# Interface mutations in a nanobody designed against a Chloracidobacterium glutaredoxin domain-containing protein

## The starting interface

The starting design was a nanobody that sat with its CDR2 and neighbouring framework against a helix and adjoining loop of the target, a glutaredoxin domain-containing protein from Chloracidobacterium. All structures and outcomes described here were computed predictions, untested by experiment.

Target sequence: MLDEAVYIYDDGEREAEVSRLRAFFMGLGADFKVVNVTEDEAARQLVAKWADNASAAFPIVRIGEKIRAVFFNATPDMLAPAYAPGVGAALTGQPVTVYSAGWCPDCRHLESYLDDAGATYDKIDIERIAGAPEQIIEWSGGRRVVPTVKIGAAALLFNPGPQALGRLLGF

Starting nanobody: EVQLVESGGGLVQPGRSLTLSCAASGSITSFLAMGWYRQAPGKQRELVAAINRTIIDYADSVKGRFTISRDNAKNSIYLQMNSLRPEDTALYYCARLTFPGFGTAYWGQGTQVTVSS

Residues were numbered sequentially along each chain, not by an antibody scheme. Binder Ala50, Asn52, Ile55 and Asp57 surrounded target Met26, with Asn52 hydrogen bonding to its backbone. Ile55 and Asp57 also met target Phe32, while binder Thr54 lay against target Asp31 and binder Leu47 against target Ala23. Binder Asp57 and Asp60 formed salt bridges with target Arg22. Each trial made one mutation in the current lead, the best nanobody up to that point.

## CDR2 beside target Arg22

In trial 1, swapping in Asp57→Glu left a far weaker predicted binder than the starting design. Aspartate had paired with target Arg22 while resting against Met26 and Phe32, whereas the variant could not be placed reliably on the target. Since the charge was unchanged, the extra length was the likely problem.

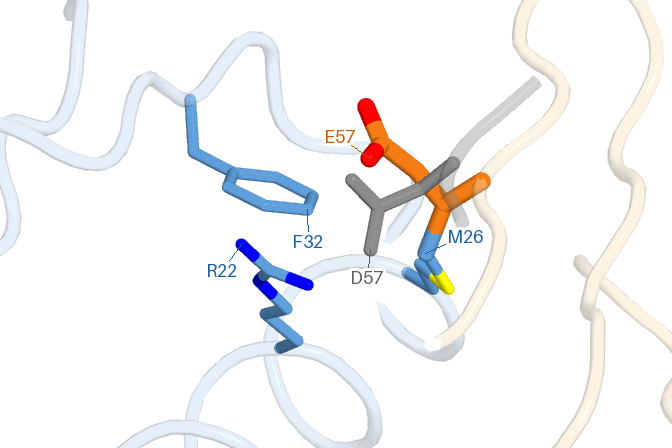
Asp57→Glu beside target Arg22, Met26 and Phe32, with the old side chain gray, the new one orange and target residues blue. These views use one predicted model apiece and draw its polar contacts as dashes; a bond that most other predictions lack is treated as absent in the text.

According to the prediction, the Asp57→Pro variant of trial 2 bound far worse than the starting design. No dependable binding mode emerged. Proline offers target Arg22 no polar side chain and restricts the backbone, and either could have contributed.

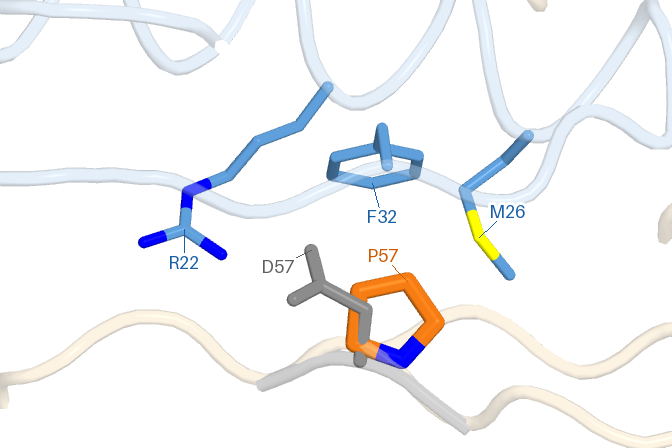
Asp57→Pro laid onto the earlier design's pose, with target Arg22, Met26 and Phe32.

## CDR3 and the hydrophobic surface

With Phe99→Ala in trial 3, the nanobody was predicted to bind more strongly. Phenylalanine had made no consistent contact, but alanine settled against target Phe24 and Leu28, and binder Pro100 gained contacts with target Phe24 and Ala80. Removing the ring probably let the loop approach this hydrophobic surface. The variant became the current lead.

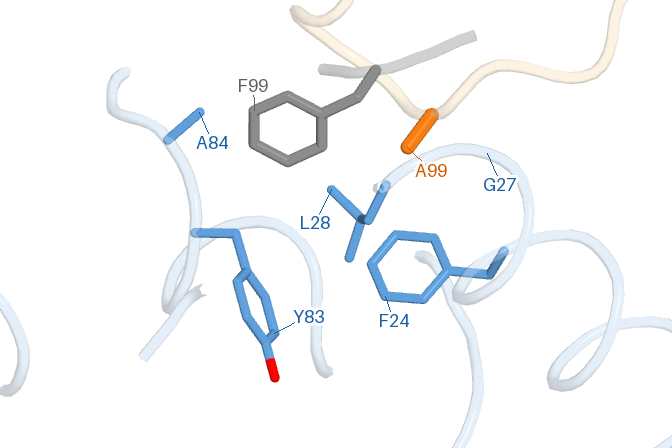
Phe99→Ala with target Phe24, Gly27, Leu28, Tyr83 and Ala84.

Introducing Gly101→Met in trial 4 gave a weaker modelled binder than the current lead. Glycine had only grazed target Val87, while methionine lay against both Ala84 and Val87. Elsewhere, however, binder Pro100, Leu97 and Asn52 lost contact with target Ala80, Ala23 and Gly29, respectively. The added side chain may have shifted the way the nanobody sat.

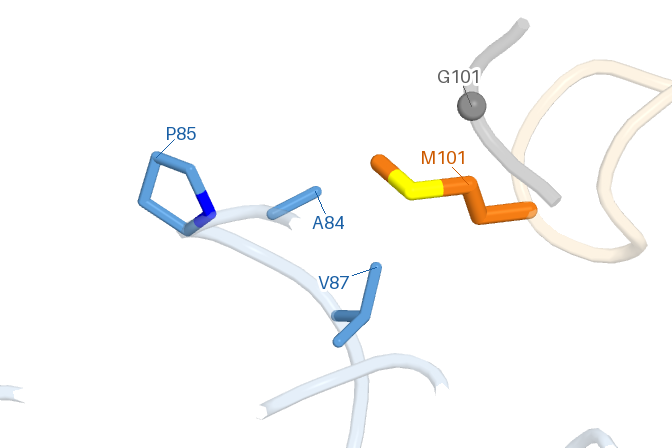
Gly101→Met with target Ala84, Pro85 and Val87, the old binder laid onto the new pose.

## CDR2 and CDR1 around target Met26

In trial 5, the Ile55→Phe variant was computed to bind better than the current lead. Phenylalanine kept isoleucine's contacts with target Met26 and Phe32 and also reached Asp31. Binder Leu32 came against target Gly29, although binder Asp57 parted from Met26. The flat ring plausibly covered this junction of helix and loop more fully, and the mutation was carried forward.

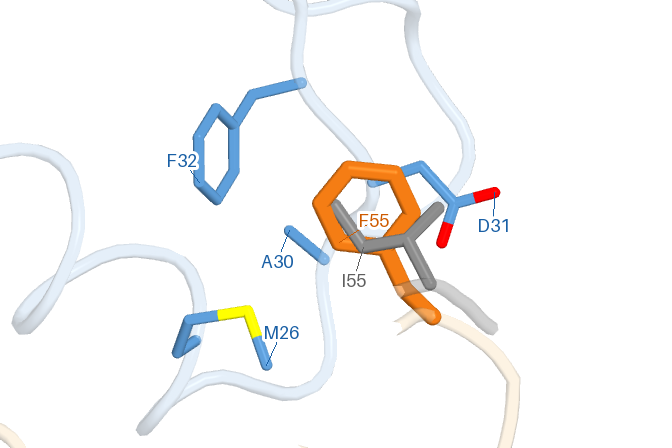
Ile55→Phe with target Met26, Ala30, Asp31 and Phe32.

When trial 6 applied Phe55→Leu, the nanobody was expected to bind less strongly. The contacts reverted to those seen with isoleucine: leucine met target Met26 and Phe32 but not Asp31, binder Leu32 left target Gly29, and binder Asp57 returned to Met26. This suggested that the smaller aliphatic side chains lacked the necessary reach.

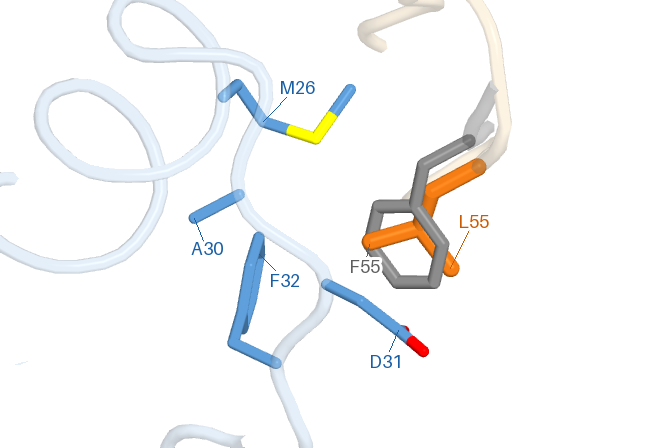
Phe55→Leu with target Met26, Ala30, Asp31 and Phe32.

Substituting Ala33→Ile in CDR1, in trial 7, produced a far weaker predicted binder. Alanine had lightly brushed target Met26 and Gly27, and the isoleucine variant adopted no well-defined position on the target. There was probably too little room for a branched side chain so near the helix.

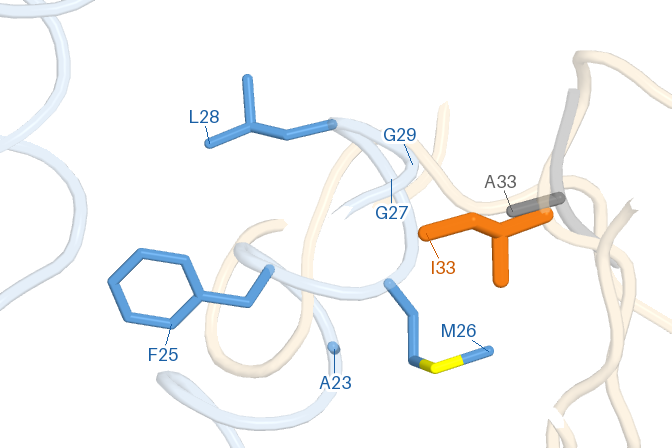
Ala33→Ile laid onto the earlier design's pose, with target Ala23 and Phe25 through Gly29.

The prediction for trial 8 had the Ala50→Gly variant binding better than the current lead. Losing the methyl group left only a glancing contact with target Met26. In the framework, binder Gln44 now touched target Ala16 and hydrogen bonded to Arg20, though binder Glu46 came near the like charge of target Glu15. The smaller residue may have let the framework lean closer to the helix. This variant became the current lead.

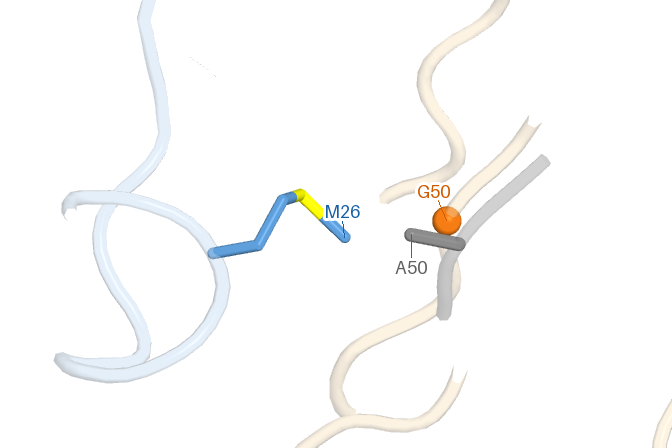
Ala50→Gly with target Met26.

Carrying Asn52→Phe in trial 9, the nanobody was modelled as binding far less strongly. Asparagine had touched target Met26 and Gly29 and hydrogen bonded to the Met26 backbone, whereas phenylalanine kept only Gly29. Binder Leu32 and Gln44 lost target Gly29 and Ala16, respectively. Target Arg22 exchanged its backbone hydrogen bond with binder Leu47 for one with Tyr58 and a salt bridge with Asp60. Such scattered changes suggested that the bulky ring displaced the nanobody.

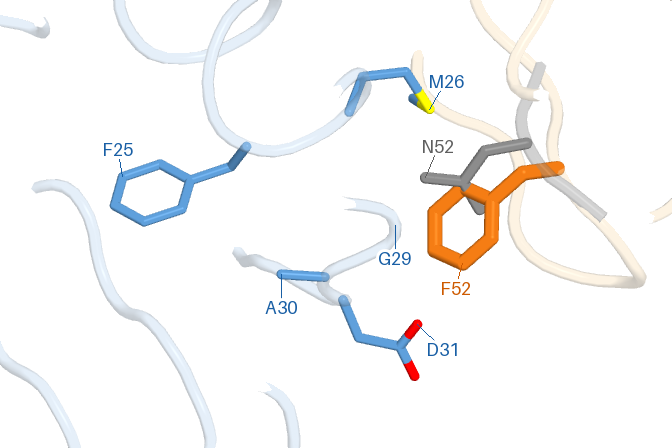
Asn52→Phe with target Phe25, Met26, Gly29, Ala30 and Asp31.

In trial 10, swapping in Asp57→Met made for a far weaker computed binder. Aspartate had bridged to target Arg22 and touched Phe32, but methionine yielded no trustworthy complex. A long, nonpolar side chain seemed poorly matched to this site.

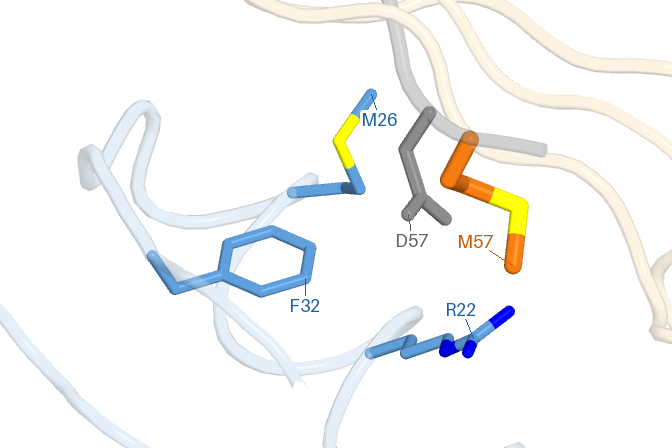
Asp57→Met with target Arg22, Met26 and Phe32.

According to the prediction, the Asn52→Ser variant of trial 11 bound about as well as the current lead, which was retained. Serine only skimmed target Met26, without the hydrogen bond or the Gly29 contact. Binder Leu32 also left Gly29, and binder Glu46 moved away from target Glu15. The hydrogen bond thus appeared dispensable, although reduced charge repulsion might have offset its loss.

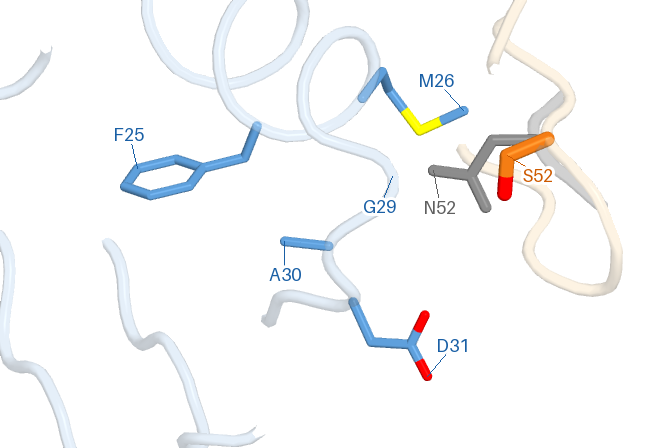
Asn52→Ser with target Phe25, Met26, Gly29, Ala30 and Asp31.

## CDR3 near target Ala84

With Gly101→Val in trial 12, the nanobody was predicted to bind less strongly. Valine rested on target Ala84 in place of glycine's faint contact with Val87, and binder Pro100 lost target Ala80. Methionine had caused the same loss, suggesting that bulk here lifted the neighbouring proline.

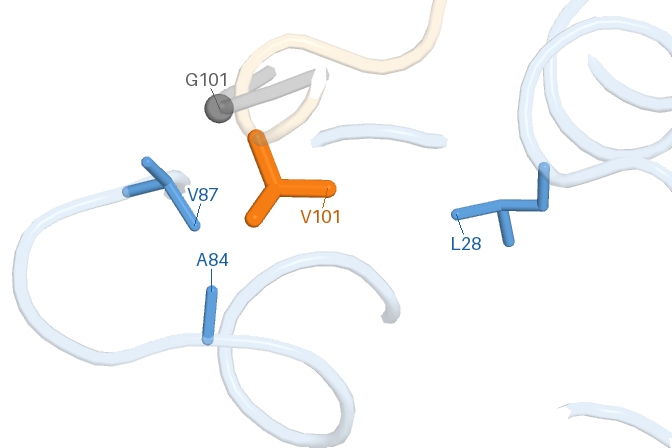
Gly101→Val with target Leu28, Ala84 and Val87.

## CDR2 along target Phe32 and Arg22

Introducing Phe55→Trp in trial 13 left a weaker modelled binder. Tryptophan met target Met26, Asp31 and Phe32 just as phenylalanine had, and binder Asp57 regained Met26. The contacts did not explain the decline.

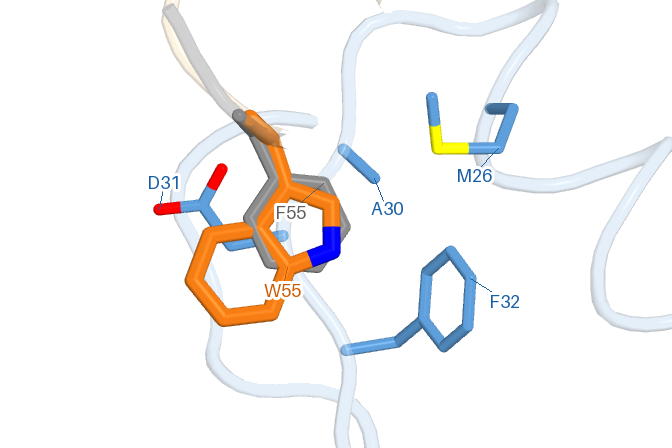
Phe55→Trp with target Met26, Ala30, Asp31 and Phe32.

In trial 14, the Tyr58→Ala variant was computed to bind much like the current lead and was not adopted. Both side chains made only marginal contact with target Arg22, so the ring apparently contributed little. Binder Gln44 lost target Ala16 without evident cost.

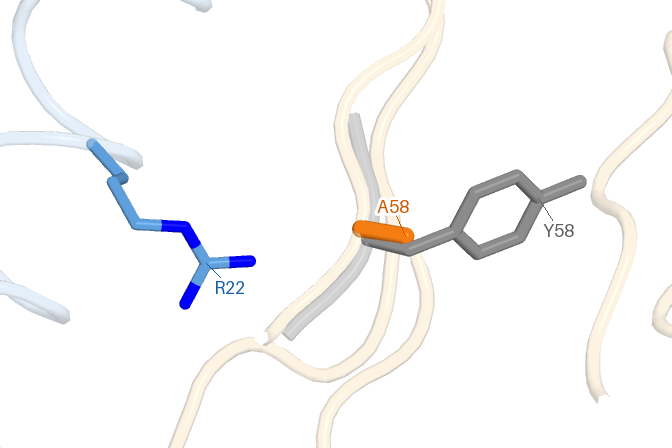
Tyr58→Ala with target Arg22.

When trial 15 applied Asp57→Ser, the nanobody was expected to bind about as strongly, and the current lead stood. Serine stayed against target Phe32 and replaced the Arg22 salt bridge with side-chain and backbone hydrogen bonds. Set beside glutamate, proline and methionine, it implied that a short polar side chain mattered more here than a negative charge.

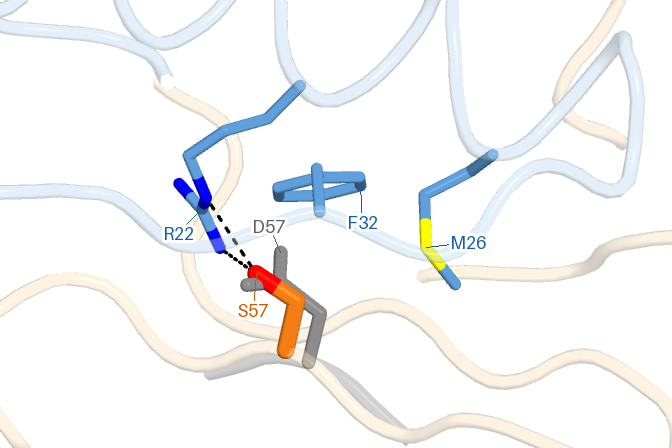
Asp57→Ser with target Arg22, Met26 and Phe32.

## The interface as a whole

The best design carried Ala50→Gly/Ile55→Phe/Phe99→Ala. It was predicted to bind far better than the starting design, and its interface was modelled with confidence.

Final nanobody: EVQLVESGGGLVQPGRSLTLSCAASGSITSFLAMGWYRQAPGKQRELVAGINRTFIDYADSVKGRFTISRDNAKNSIYLQMNSLRPEDTALYYCARLTAPGFGTAYWGQGTQVTVSS

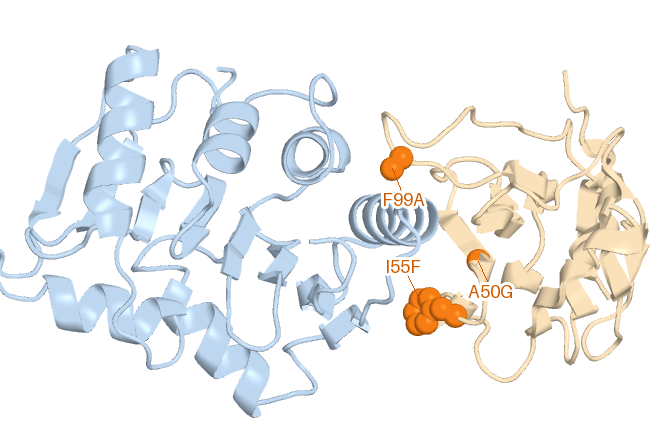
The final complex, with the target pale blue, the binder pale orange and the side chains that differ from the start as orange spheres.

The predictions favored a binder that enclosed target Met26 with Ala33, Asn52, Phe55 and Leu97, while framework Gln44 and Leu47 followed the helix from target Ala16 to Ala23. In CDR3, Ala99, Pro100 and Phe102 covered the hydrophobic surface formed by target Phe24, Leu28, Ala80, Ala84 and Val87.

Among the residues tried, the predictions favored phenylalanine at binder position 55, aspartate or serine facing target Arg22 at 57, and asparagine or serine at 52. Small residues were preferred where the chains came close: alanine at 33 and 99, and glycine at 50 and 101. Position 58 tolerated the loss of its ring. The choices predicted to weaken binding were added bulk at 33, 52 or 101, a long side chain or proline at 57, and isoleucine, leucine or tryptophan at 55.